Biochemist: The target is Large polyvalent protein associated domain-containing protein, from Eubacteriales.

Target sequence: MRIVYRQTQEIPFDKWMQELELERKTDIEEARLGHPLPRRYRMYSGAEHSQTRIHERIYDDFAAFGKMFEAWAEDEECQKIEVERHNFYVWEREELLYVDDPVDEDALRKELAAKMADAGEEKII

Starting minibinder: MKLTKEEQKGLDRFTVYKLKKALLLLKYKLKKADNFSDQAKENLKEAIKEVEKEIKKVKKRIQ

Predicted structure:
């Protein structure tokens, strides 16, 4: 079962560049510990949270997820980064999500590809 | 939804991570608390002790 770890953070406008440097440092250290690289989003204009970043990592299962965070919790460099990071966030929300419906994605992709081929001339997307 | 024993341990390890992160920040706040009242410092020390107790409790569930 795949796990999504989501962090949502408000960052003051004048601190974005400094925080981006810390994000790069964080990504390097967490990748060293086996964490997947994150996908980041920023709120687009028209949203209430224009100074908001959404940061997501996807893990293959709970066992791998737990071991990687156990390694994080014992790592001295990650602890130093965490202390530094709290200076940047107005607030932070952390969410742990999982796929609620046990869909076999490989089987579904195969079925969809077969249906698309049957529906017309083959196109490679 | 039922988690396997190993999946539940994974979730408990994440709980330890969150508790250790909170502990780290509480200890940092206490270190920087020169201007805090004696009561505020004592409240921080109590929070630290409770988080440390909870970490031990969760770690026993993993073992």
């Amino acid at each position: 079962m795949r796990i999504v770890y989501r962090q949502t953070q408000e960052i003051p406008f004048d601190k974005w560049m400094q925080e981006l440097e810390l994000e790069r440092k964080t990504d390097i250290e967490e990748a060293r510990l086996g964490h997947p690289l994150p996908r980041r989003y920023r709120m687009y204009s028209g949203a209430e949270h224009s100074q908001t970043r959404i940061h997501e990592r996807i893990y293959d299962d709970f066992a791998a997820f737990g071991k990687m965070f156990e390694a994080w919790a014992e790592d001295e460099e990650c602890q130093k980064i965490e202390v530094e990071r709290h200076n940047f966030y107005v607030w932070e929300r952390e969410e742990l999500l999982y796929v609620d419906d046990p869909v076999d994605e490989d089987a579904l992709r195969k079925e969809l590809a077969a249906k698309m081929a049957d529906a017309g001339e083959e196109k490679i997307i | 939804m039922k988690l396997t024993k190993e999946e539940q341990k994974g979730l408990d390890r994440f709980t330890v991570y969150k508790l250790k992160k909170a502990l780290l920040l509480l200890k940092y706040k206490l270190k920087k608390a020169d201007n805090f009242s004696d009561q505020a410092k004592e409240n921080l020390k109590e929070a630290i002790k409770e988080v440390e107790k909870e970490i031990k409790k969760v770690k026993k569930r993993i073992q």

Structural biologist: Every structure here, and every rise, fall or lack of change in binding, is computed rather than measured.

Biochemist: What does the binder replacement Tyr17Ala do to affinity?

Structural biologist: It raises predicted affinity and becomes the incumbent. Tyr17, in the binder's first helix, hydrogen-bonds to target Tyr5 and rests against Phe69 and Trp72; alanine keeps only Phe69. However, binder Leu11 and Lys21 now reach target Phe62 and Trp72 respectively, and binder Lys18 forms a salt bridge with target Glu94. The small side chain may let the helix settle better.

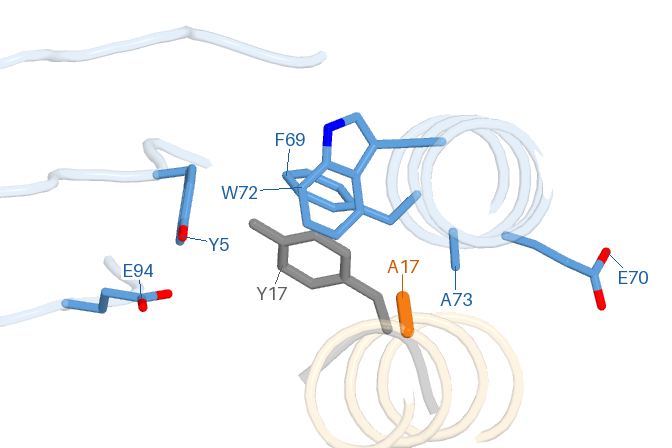
Tyr17Ala, with the old side chain gray, the new one orange, and target residues including Tyr5, Phe69 and Trp72 blue. Only one of the repeated predictions is pictured each time, with dashes for its possible hydrogen bonds; a bond that most other predictions lack is treated as absent in the text.

Biochemist: Is Phe14Gly bad news for binding?

Structural biologist: Yes, modelled binding suffers. Binder Phe14 nestles against target Tyr5, Phe65 and Phe69, a patch glycine only grazes, and binder Lys20 loses its contacts too. Glycine probably leaves aromatic surface uncovered and may loosen the helix.

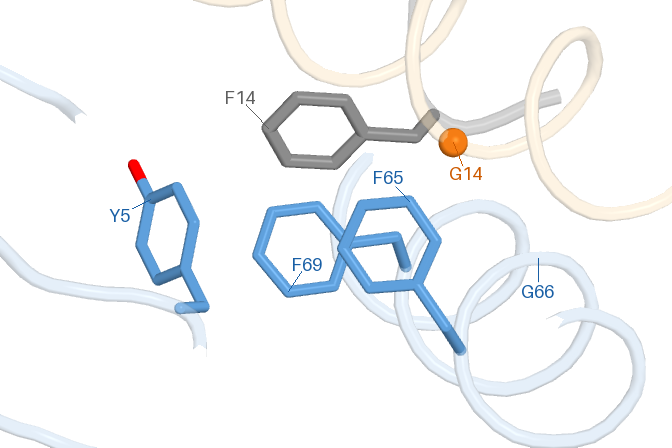
Phe14Gly beside target Tyr5, Phe65, Gly66 and Phe69.

Biochemist: Does Glu7Trp with Lys20Glu hold on as well as the incumbent?

Structural biologist: No, it is predicted to hold far less well. Binder Glu7 normally meets target Phe62, while binder Lys20 touches target Ala73 and pairs with Glu74. The variant cannot be placed reliably. Tryptophan's bulk or repulsion from Glu74 could be responsible.

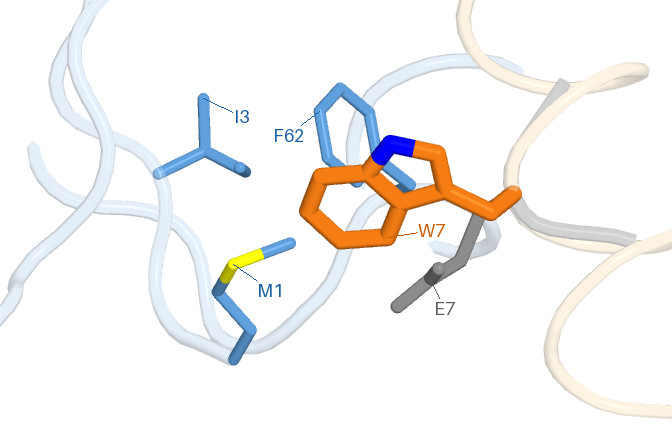
Glu7Trp, overlaid on the earlier pose, near target Met1, Ile3 and Phe62.

Biochemist: Say whether Phe14Tyr raises binding.

Structural biologist: It doesn't; predicted binding is about flat, so Phe14 stays. Tyrosine keeps the same aromatic partners and adds target Leu96, suggesting that the ring is what matters.

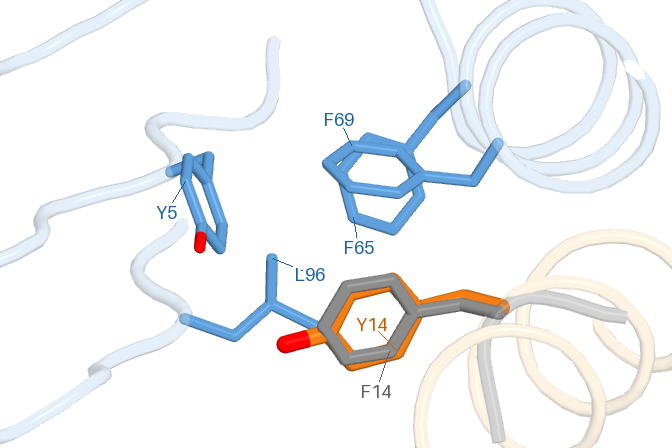
Phe14Tyr among target Tyr5, Phe65, Phe69 and Leu96.

Biochemist: I would like to ask whether Phe14Val with Ala17Leu is bad news.

Structural biologist: Yes, very bad news for computed binding. Both binder positions ordinarily touch target Phe69, and no dependable arrangement emerges for the variant. It removes a ring and adds bulk a turn away, effects this round cannot separate.

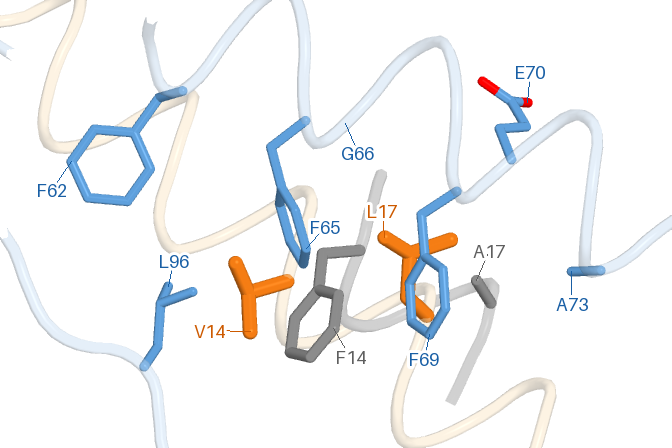
Phe14Val and Ala17Leu near target Phe65, Phe69 and Ala73.

Biochemist: What does Ala17Leu alone do?

Structural biologist: It sharply reduces predicted affinity, even with Phe14 intact. Alanine sits against target Phe69, whereas leucine leaves the binder's placement uncertain. Since the larger tyrosine is accommodated here, I suspect shape matters as well as size.

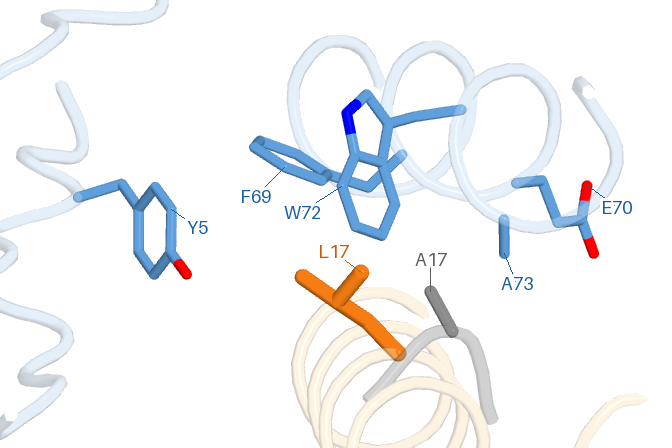
Ala17Leu near target Phe69, Trp72 and Ala73.

Biochemist: Does Met1Tyr hurt?

Structural biologist: No, the prediction is roughly neutral, and the incumbent stays. In the binder's opening loop, methionine touches target Met1 and Tyr98. Tyrosine keeps only the former, so the Tyr98 contact looks dispensable.

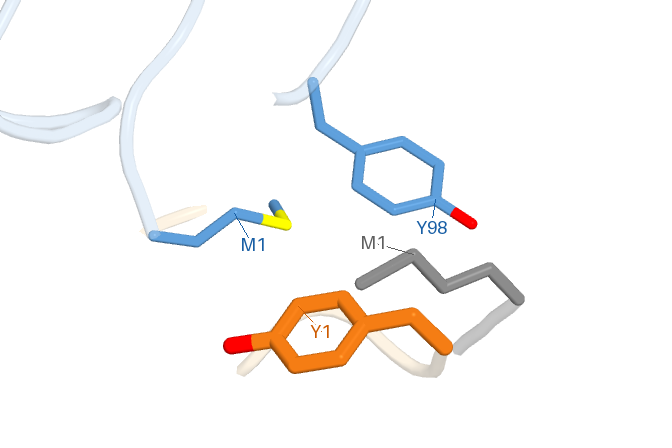
Binder Met1Tyr beside target Met1 and Tyr98.

Biochemist: Does the binder keep its grip with Met1Ile and Ala17Thr?

Structural biologist: No, its expected grip is far weaker. Without a trustworthy pose, I cannot follow the old contacts with target Met1, Tyr98 and Phe69. Threonine branches near the backbone and may fit poorly against Phe69, but neither replacement is tested alone.

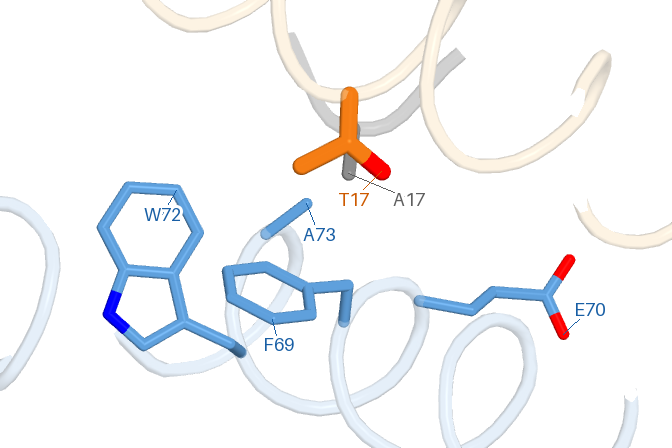
Ala17Thr near target Phe69, Trp72 and Ala73.

Biochemist: Tell me whether Lys20His raises binding.

Structural biologist: It doesn't; it lowers predicted binding. Binder Lys20 lies against target Ala73 and forms a salt bridge with Glu74. Histidine, shorter and mostly uncharged, only brushes Ala73, and the missing bridge plausibly explains the decline.

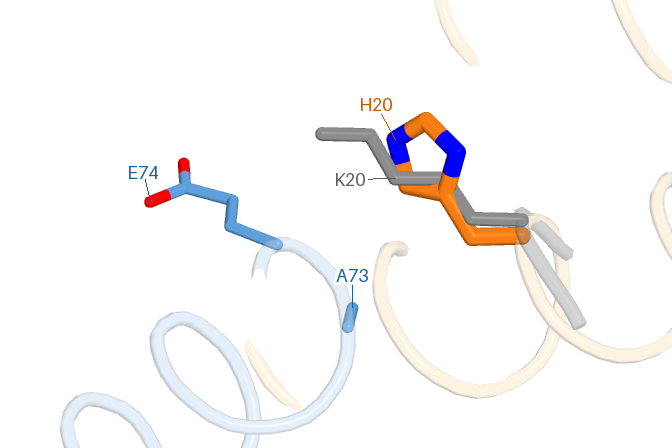
Lys20His beside target Ala73 and Glu74.

Biochemist: May I ask whether Glu7Asp with Leu25Ile is bad news?

Structural biologist: No, it's good news for modelled binding, and both join Ala17 in the incumbent. Along the first helix, Asp7 retains target Phe62, while Ile25 keeps target His86 but loses Val83. Binder Ala17 gains target Trp72 and binder Tyr28 gains His86, although binder Lys21 gives up salt bridges to target Glu92 and Glu94. Better packing may outweigh those losses, but I cannot credit either replacement separately.

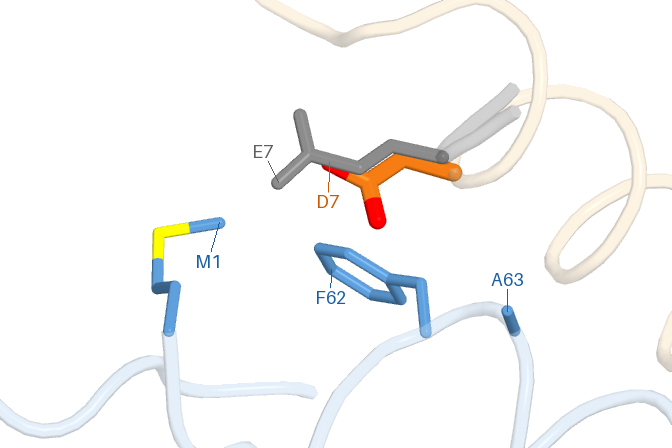
Glu7Asp near target Met1, Phe62 and Ala63.

Biochemist: How does Lys29Leu affect affinity?

Structural biologist: It reduces predicted affinity against the new incumbent. Either side chain at this first-helix position merely skims target His86, so the contacts don't explain the drop.

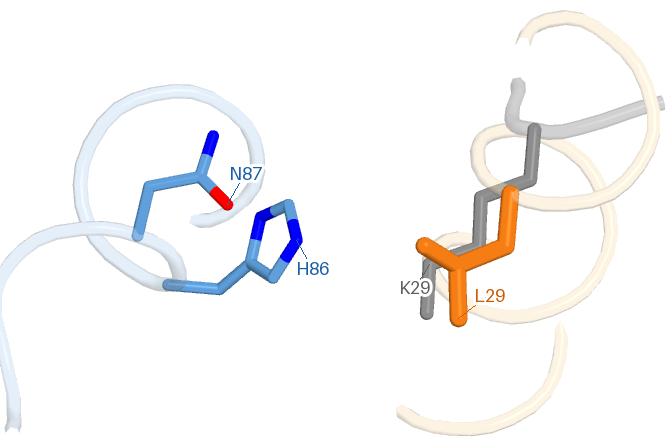
Lys29Leu near target His86 and Asn87.

Biochemist: Is Leu3Lys with Arg13Lys bad for binding?

Structural biologist: Yes, computed binding falls. In the binder's opening loop, Leu3 covers target Phe62, while lysine finds no lasting partner. Binder Lys13 preserves arginine's contact with target Gly66 and salt bridge to Glu70, but binder Tyr28 loses target His86. Lost hydrophobic packing at position 3 seems the likelier cause, though it isn't isolated.

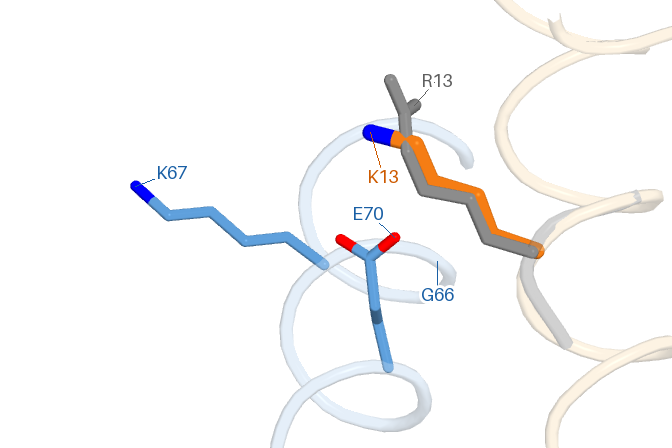
Arg13Lys beside target Gly66, Lys67 and Glu70.

Biochemist: Does the variant with Arg13Tyr and Ile25Arg hold on as well?

Structural biologist: No, its predicted hold is much weaker, with no reliable placement. Tyrosine cannot reproduce arginine's salt bridge to target Glu70, and Arg25 introduces charge where isoleucine meets target His86. Either could contribute.

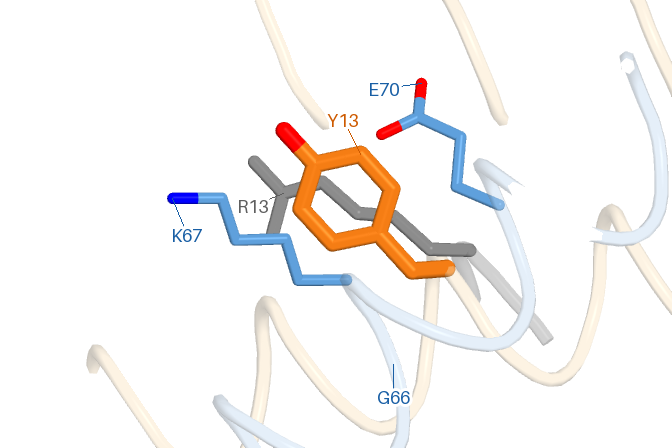
Arg13Tyr beside target Gly66, Lys67 and Glu70.

Biochemist: Say whether Glu6Phe strengthens binding.

Structural biologist: It doesn't; modelled binding drops steeply. Glu6, early in the binder's first helix, hardly reaches target Ala63, and phenylalanine makes no persistent contact. Distant binder Tyr28 loses target His86, but the contacts leave so large a decline unexplained.

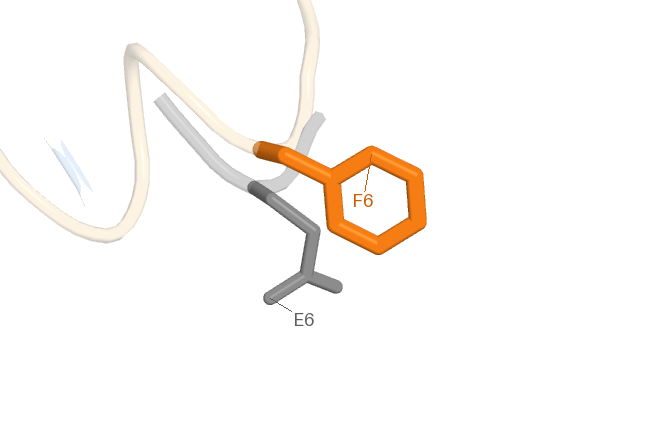
Glu6Phe, with no target residue close enough to draw.

Biochemist: I'd like to know whether Asn35Lys is bad news.

Structural biologist: Neither good nor bad in the prediction, so the incumbent stands. Neither side chain at this binder loop position engages the target consistently.

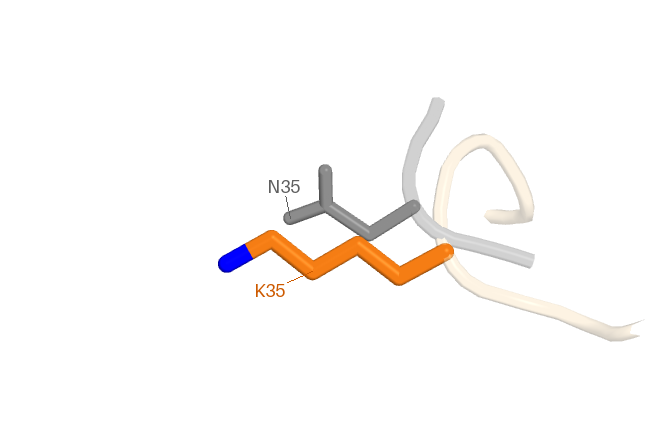
Asn35Lys, with no target residue near enough to show.

Biochemist: What do Gly10Tyr and Lys21Ala together do to affinity?

Structural biologist: They reduce expected affinity. In the first helix, Tyr10 leans on target Phe62, Ala63 and Lys67, a region glycine scarcely touches. Binder Ala21 keeps target Trp72 but loses the packing and salt bridge with Glu82. Binder Lys18 and Ile25 gain contacts, while Arg13, Ala17 and Lys20 lose target Gly66, Trp72 and Ala73 respectively. A shifted helix or the lost bridge may cost more than the new packing brings.

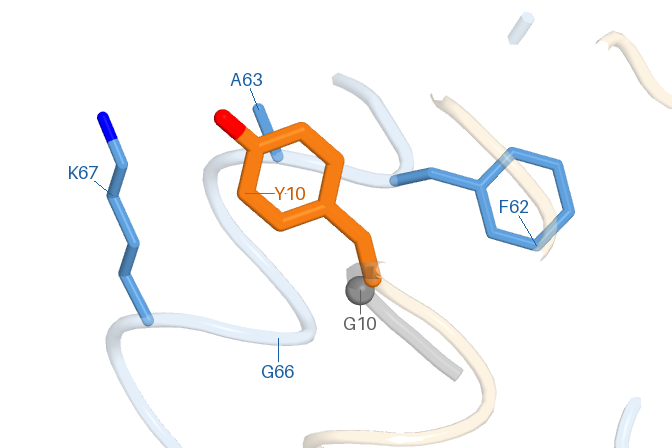
Gly10Tyr near target Phe62, Ala63, Gly66 and Lys67.

Biochemist: Which design is best overall?

Structural biologist: The one carrying Glu7Asp, Tyr17Ala and Leu25Ile. It is predicted to bind far better than the start, with a confidently modelled interface.

Final sequence: MKLTKEDQKGLDRFTVAKLKKALLILKYKLKKADNFSDQAKENLKEAIKEVEKEIKKVKKRIQ

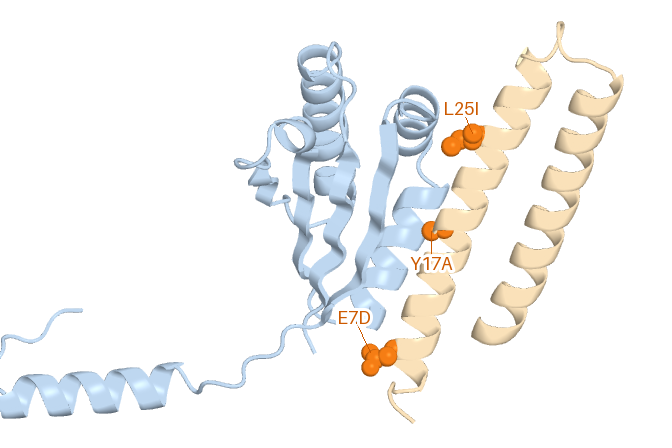
The final complex, with the target pale blue, the binder pale orange, and side chains that differ from the start as orange spheres.

Biochemist: So what does this target want from a binder?

Structural biologist: The predictions favor a helix presenting an aromatic ring at position 14 to target Tyr5, Phe65 and Phe69, and a small alanine at 17 to Phe69 and Trp72. At one end, binder Leu3, Asp7 and Leu11 gather around target Phe62. At the other, binder Leu24, Ile25 and Tyr28 supply hydrophobic packing around target Val83 and His86. Positive side chains at binder positions 13, 18, 20 and 21 pair with target Glu70, Glu94, Glu74 and Glu82 respectively.

The predictions disfavor glycine at 14, leucine at 17 and histidine at 20, as well as phenylalanine at 6 and leucine at 29, for unclear reasons. Paired replacements suggest, less firmly, avoiding threonine at 17 and keeping Leu3 and the positive charges at 13 and 21.